Engineer: The target is an HTH cro/C1-type domain-containing protein, possibly just one domain of it: MKLSNNLKKYRKNIGLTQAELAELVKVSRKTINTLENGLYVPSTMLSLSIAKILNLTVEDIFFIEL

The starting binder is a nanobody, numbered sequentially rather than by an antibody scheme: EVQLLESGGGEVQPGGSLRLSCAASGFSISNYNLSWYRQAPGKQREWVSVILVDGETYYAESVKGRFTISRDNAKNTLYLQMSSLRAEDTAVYYCTSIPMPRRRGEPNEVYWGQGTLVTVKP

Predicted starting complex, target first:
């Protein structure tokens, strides 16, 4: 089982850079970059914060692959 | 037809203030996250501020303490109160609206205004 995401698509859709999203949710740009590349599993708090900024649900962005 | 129309830009001296407005038509802003972005000549567009559906506000560090985002749902209008303006605030300012997607798995239908120019004289 693996956590996958479409964060890059949704972030770019609303016109945010990785650095700008990182500033909004109070993490480093590297954290956003590793998250988007599937190298980082976000905390519940980070996932909810990202979803709120993008006006999405967590499940719109993140999903489990078998 | 969905429209966002920015206004309130102009020339101002350093330390001055301006209030930008973004009038929405074709939809109610009450269900949208609303943002301001800006683009200085020759530079990439950058995010400035967002006000969420629940009223929570966020600011880029470069403007925090100087700019205030707000909205009036009855007037269907977004505002940006800018104070202590600096030369680096010179840019075209754009408002955006970010709905929830109509259907799960579809991207948000993001709307952008045409922009209003703010010039802070050196």
């Amino acid at each position: 089982m693996k956590l996958s995401n479409n964060l890059k698509k949704y972030r770019k859709n609303i016109g945010l850079t990785q650095a700008e999203l990182a500033e909004l949710v109070k993490v480093s740009r590297k954290t956003i970059n590793t998250l988007e590349n599937g190298l980082y599993v976000p905390s519940t708090m980070l996932s909810l914060s990202i979803a709120k900024i993008l006006n999405l649900t967590v499940e719109d962005i993140f999903f489990i692959e078998l | 037809e969905v429209q966002l129309l920015e206004s309130g830009g102009g020339e101002v001296q350093p330390g001055g203030s301006l209030r930008l407005s973004c009038a929405a038509s074709g939809f109610s802003i009450s269900n949208y996250n609303l943002s301001w972005y800006r683009q200085a000549p020759g530079k990439q567009r950058e995010w400035v501020s967002v006000i969420l559906v629940d009223g929570e506000t966020y600011y880029a560090e470069s403007v925090k303490g100087r700019f205030t985002i707000s909205r009036d749902n009855a007037k269907n209008t977004l505002y940006l109160q800018m104070s202590s303006l600096r030369a680096e605030d010179t840019a075209v300012y754009y408002c955006t609206s970010i709905p929830m997607p109509r259907r799960r798995g579809e991207p948000n239908e993001v709307y952008w205004g045409q922009g209003t120019l703010v010039t802070v004289k050196p």

Where does it sit?

Analyst: On target helices carrying K9, Y10, N13, I14, E20, E23, L24, K52 to L54 and D60, and on loops at G15 to L16 and N55 to T57. All the structures and outcomes here are computed, not measured.

Engineer: Binder N33, in CDR1, hydrogen-bonds to the backbone of target K52 and I53 and rests against N55. What is the expected effect of N33→I?

Analyst: It is expected to diminish binding sharply. No reliable pose emerges, plausibly because isoleucine's side chain cannot form those hydrogen bonds.

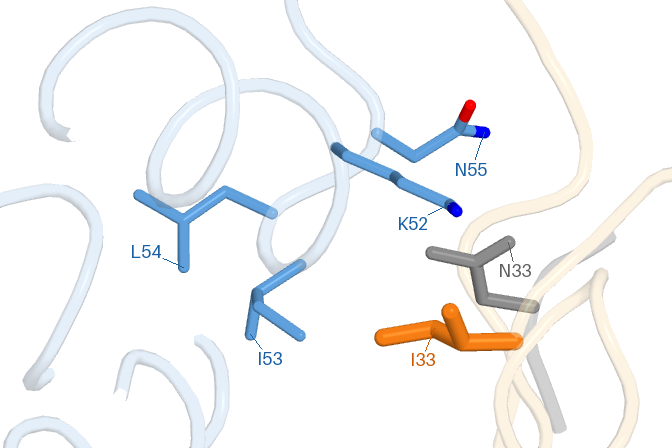
N33→I beside target K52 to N55, with the old side chain gray, the new one orange and target residues blue. These views use one predicted model apiece and draw its polar contacts as dashes; only those that persist from model to model count as bonds in the text.

Engineer: Binder L52, in CDR2, lies against target K52 and I53, while N108, in CDR3, hydrogen-bonds to target N13, L54 and N55. Does L52→G/N108→D improve binding, or is it a liability?

Analyst: It's a major predicted liability. G52 has no lasting contact, and D108 keeps only its backbone bond to target N13. Binder Y37 also loses target L16, though binder D54 gains a salt bridge to target K52. Either mutation could be responsible.

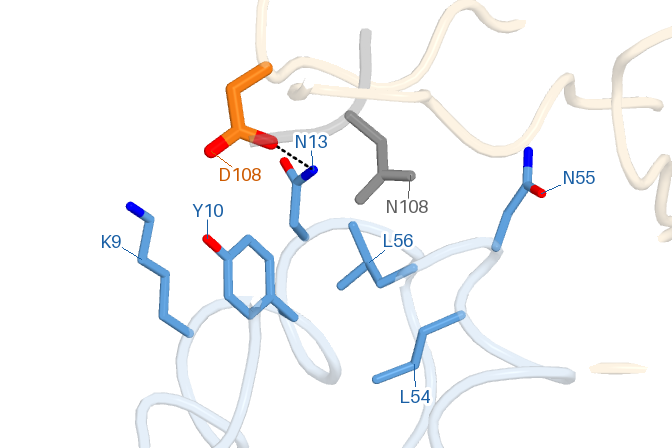
N108→D near target N13, L54 and N55.

Engineer: Binder Y32 grazes target N55, beside N33 and its two hydrogen bonds. Is Y32→F/N33→G predicted to be the better binder?

Analyst: No, predicted far worse, with no dependable pose. Losing the asparagine amide is the likely cause, although the phenylalanine's effect is not isolated.

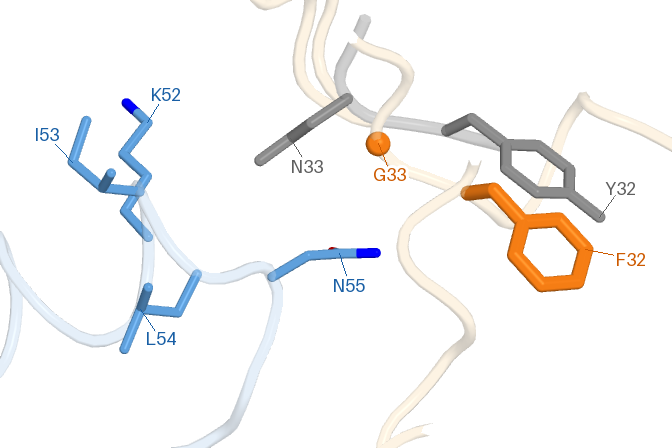
Y32→F/N33→G near target K52 to N55.

Engineer: In CDR3, I98 contacts target I14 and bonds through its backbone to target N55, which binder M100 only brushes. What should I expect from I98→V/M100→R?

Analyst: Enhanced predicted binding, so this becomes the parent sequence. V98 keeps both contacts, and R100 settles against target N55. That closer fit may help, but the mutations cannot be credited separately.

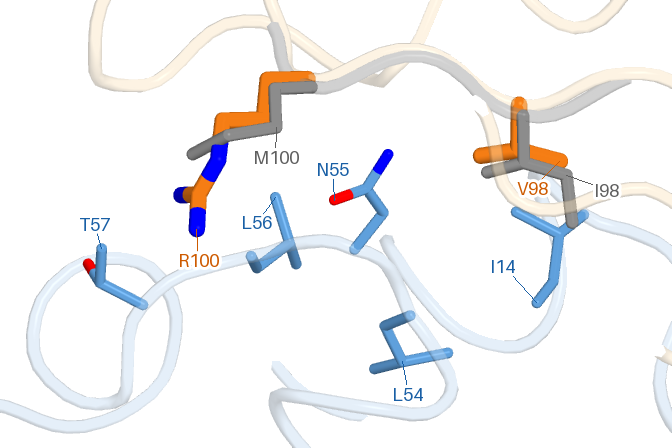
I98→V/M100→R near target I14 and N55.

Engineer: Binder P99 skims target N55, and N108 now bonds to target N13 and L54. Does P99→Q/N108→L help or hurt?

Analyst: It's predicted to hurt. Q99 makes no stable contact. L108 keeps the backbone bond to target N13 but trades the L54 bond for packing against Y10 and L56. Binder R100 gains a salt bridge to target D60, while V98 loses its bond to target N55. The lost hydrogen bonds may outweigh the gains.

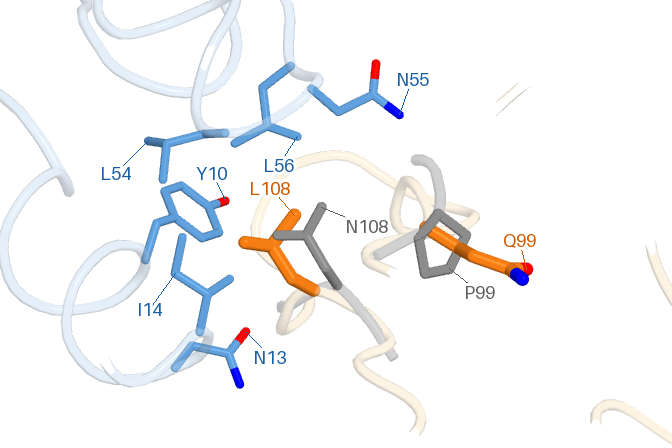
P99→Q/N108→L near target Y10, N13 and L54 to L56.

Engineer: N33→E/V98→Y replaces the amide that bonds to target K52 and I53, and the valine that meets target I14 and N55. Is this mutant predicted to bind better?

Analyst: No, predicted much worse, and it cannot be placed confidently. Glutamate cannot donate hydrogen bonds to backbone carbonyls, which may explain it. The tyrosine's share is unclear from this pair.

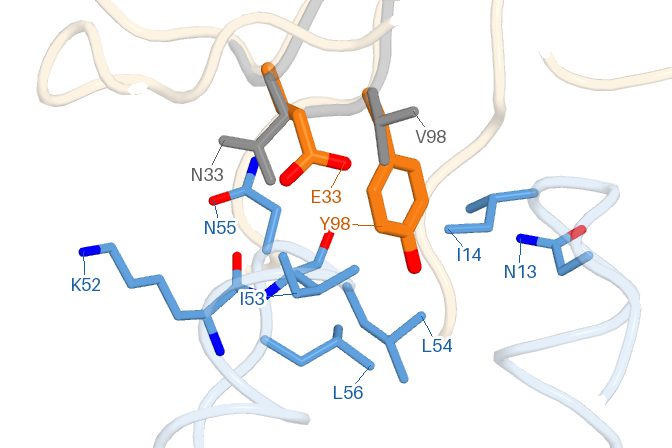
N33→E/V98→Y near target I14 and K52 to N55.

Engineer: Binder Y58 lies against target L24 and I53, and N33 holds the target backbone. What is the expected effect of N33→Q/Y58→F?

Analyst: It is expected to diminish binding. F58 keeps both packing partners. Q33 still meets target N55 and bonds to I53, but misses K52, suggesting that the longer amide fits less well.

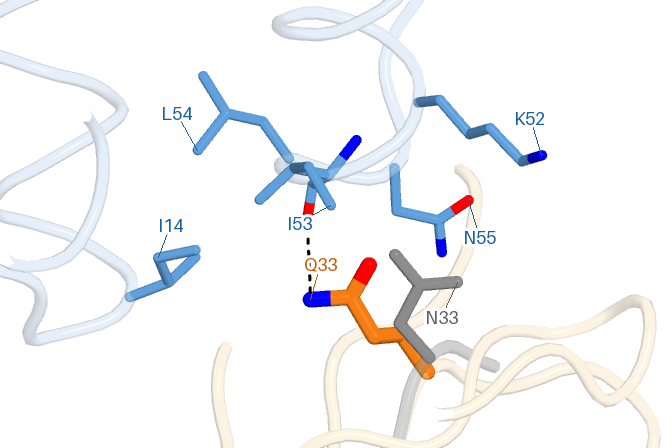
N33→Q near target K52, I53 and N55.

Engineer: Binder P99 has only that glancing contact with target N55. Is P99→G an improvement or a liability?

Analyst: A predicted improvement, and the new parent sequence. G99 still only grazes N55, but binder N31 gains a backbone hydrogen bond to that target residue, and N108 now leans on target L56. Glycine's flexibility may let the loop settle better.

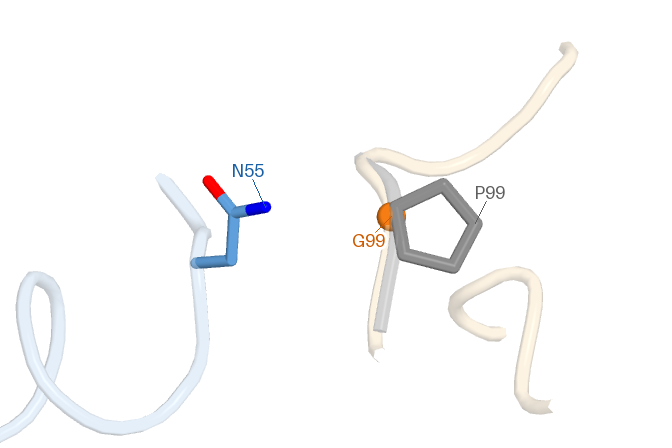
P99→G beside target N55.

Engineer: N33→Y puts a ring where the amide bonds to target K52 and I53. Is that predicted to be the better binder?

Analyst: No, predicted far worse. Y33 presses against target I53 and N55, but both hydrogen bonds disappear, as does binder N31's. Packing seems a poor substitute here.

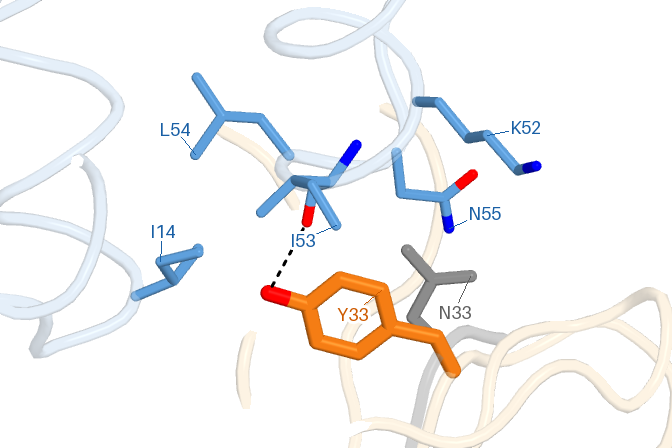
N33→Y near target K52, I53 and N55.

Engineer: Binder E106 lightly touches target Y10. What is expected from N33→W/E106→D, which also replaces that backbone-binding amide?

Analyst: Greatly diminished binding is expected. D106 stays marginal, while W33 behaves like tyrosine, contacting target I53 and N55 with the same three bonds lost. That points toward position 33.

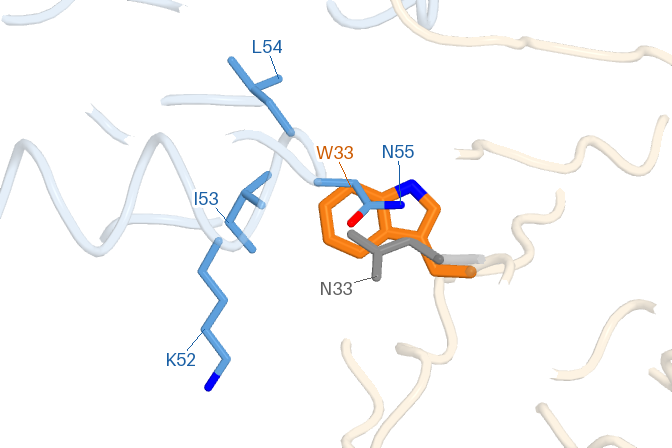
N33→W near target K52 to N55.

Engineer: Binder V50 just reaches target L24, and N33 has its usual bonds to target K52 and I53. Does N33→S/V50→W improve binding?

Analyst: It's a large predicted liability. W50 contacts target I14 and L24, binder W47 reaches target E23, and binder D54 pairs with target K52. But S33 merely grazes target N55, probably too short to bond as asparagine does. The added bulk at 50 could also cost something.

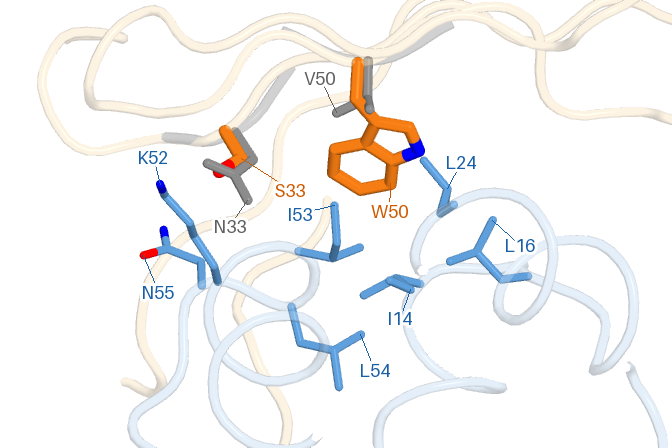
N33→S/V50→W near target I14, L24 and K52 to N55.

Engineer: Binder R102 has no persistent contact, and P107 brushes target Y10 and N13. Is R102→K/P107→L predicted to bind better?

Analyst: Yes, predicted better, and it becomes the parent sequence. K102 remains unengaged, whereas L107 lies across target K9, Y10 and N13. Leucine's longer reach over that helix is the likelier explanation, though it is not isolated.

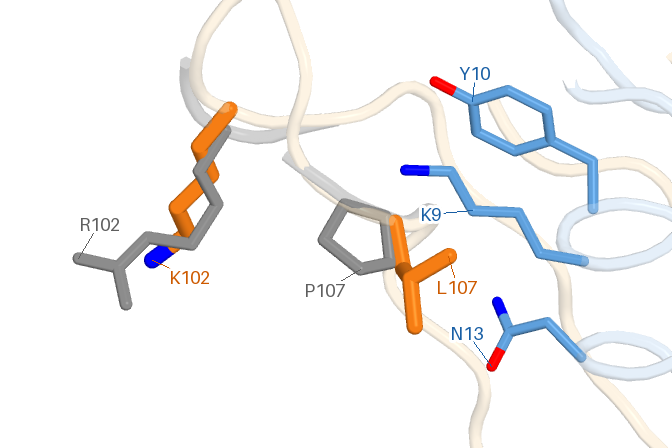
R102→K/P107→L with target K9, Y10 and N13.

Engineer: Binder V53 skims target N55. In this parent sequence, R100 rests on N55 and forms a salt bridge with target D60. What is the expected effect of V53→T/R100→Q?

Analyst: Essentially no effect is expected, so the parent sequence stays. Both new residues keep their contacts with target N55, but the salt bridge goes, suggesting that it contributes little.

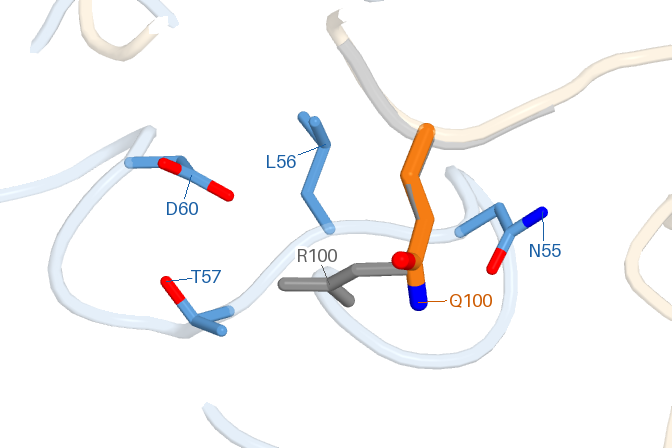
R100→Q near target N55 and D60.

Engineer: Binder N33 bonds to target K52 and I53, and V98 meets target I14 and N55. Is N33→R/V98→I a help or a liability?

Analyst: A predicted liability. I98 keeps valine's contacts. R33 touches target N55 and bonds to I53, but not K52. Binder N31 and Y58 lose hydrogen bonds to target N55 and K52, respectively, and a new salt bridge from binder D54 to target K52 apparently cannot compensate.

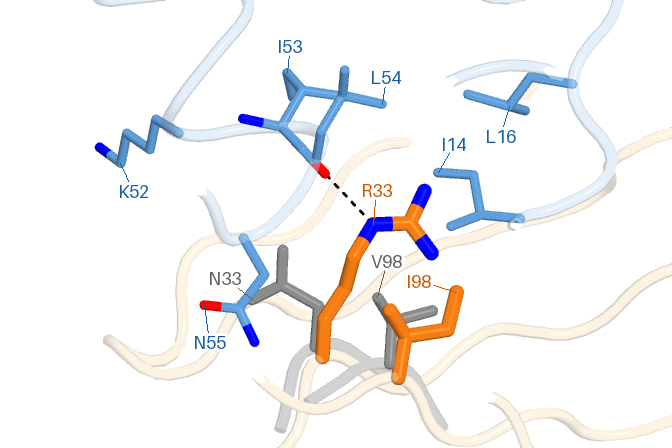
N33→R/V98→I near target I14, K52, I53 and N55.

Engineer: Binder L52 sits against target K52 and I53. Is L52→W predicted to be the better binder?

Analyst: No, predicted far worse. W52 adds target L24, and binder D54 pairs with target K52, but binder Y58 loses its bond to K52 and its packing against target I53. The large ring may crowd its neighbor.

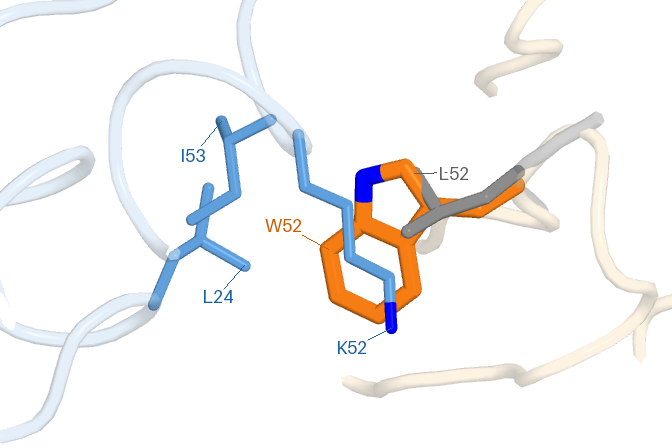
L52→W near target L24, K52 and I53.

Engineer: Binder Y32 grazes target N55, while V98 bonds to it and touches target I14. What should Y32→R/V98→Y do?

Analyst: It is expected to leave binding about unchanged, and is not carried forward. R32 stays peripheral. Y98 keeps valine's contacts, adds packing with target L54 and N55, and bonds to the I53 backbone. The contacts don't explain why this brings no gain.

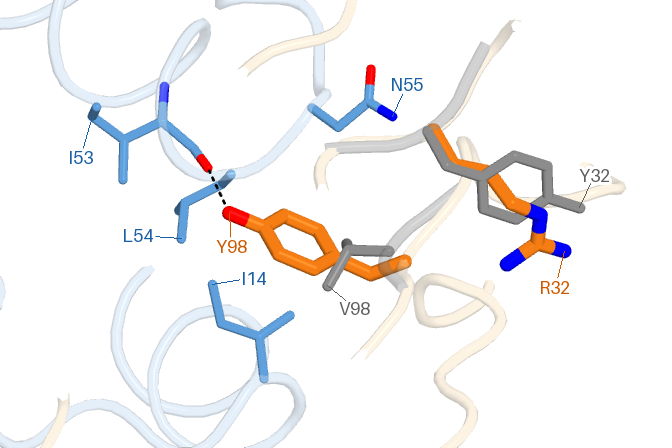
Y32→R/V98→Y near target I14 and I53 to N55.

Engineer: Binder Y32 and E106 only brush target N55 and Y10, respectively. Does Y32→Q/E106→F improve binding, or is it a liability?

Analyst: Neither; it's predicted neutral, and the parent sequence stands. Both contacts remain faint, which probably explains the tolerance.

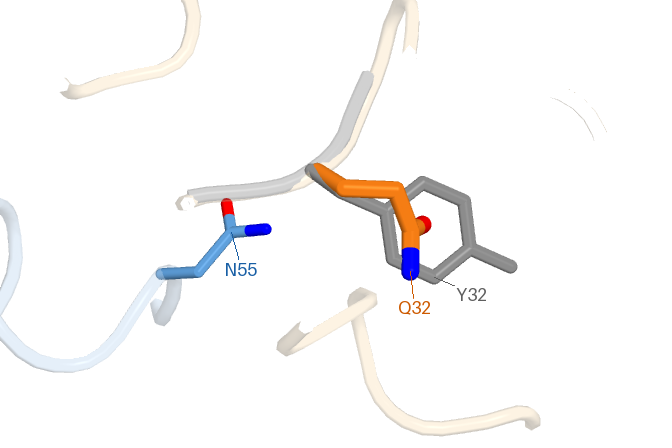
Y32→Q beside target N55.

Engineer: Which design comes out best overall?

Analyst: The one carrying I98→V/P99→G/M100→R/R102→K/P107→L, predicted to bind far better than the start, with a confidently modelled interface: EVQLLESGGGEVQPGGSLRLSCAASGFSISNYNLSWYRQAPGKQREWVSVILVDGETYYAESVKGRFTISRDNAKNTLYLQMSSLRAEDTAVYYCTSVGRPKRRGELNEVYWGQGTLVTVKP

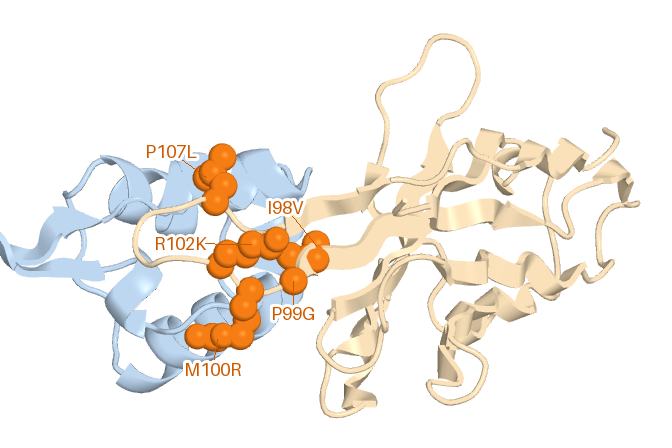
The final complex, with the target pale blue, the binder pale orange and side chains that differ from the start as orange spheres.

Engineer: So what does this target want from a binder?

Analyst: Above all, the predictions favor asparagine at binder position 33, bonding to the backbone of target K52 and I53. Every mutant replacing it fares worse, though less severely with glutamine or arginine, which keep one bond. They also favor leucine at 52, asparagine at 108, flexible glycine at 99 and probably leucine at 107.

Binder Y37, W47, Y58, V98, P101 and V110 cover target I14, L16, L24, I53 and L56, and binder E56 pairs with target K52, although most of these positions are never varied. Binder positions 32, 98, 100 and 106 appear tolerant. The predictions argue against tryptophan at 52, probably glycine there too, and trading hydrogen bonds to the target backbone for extra packing.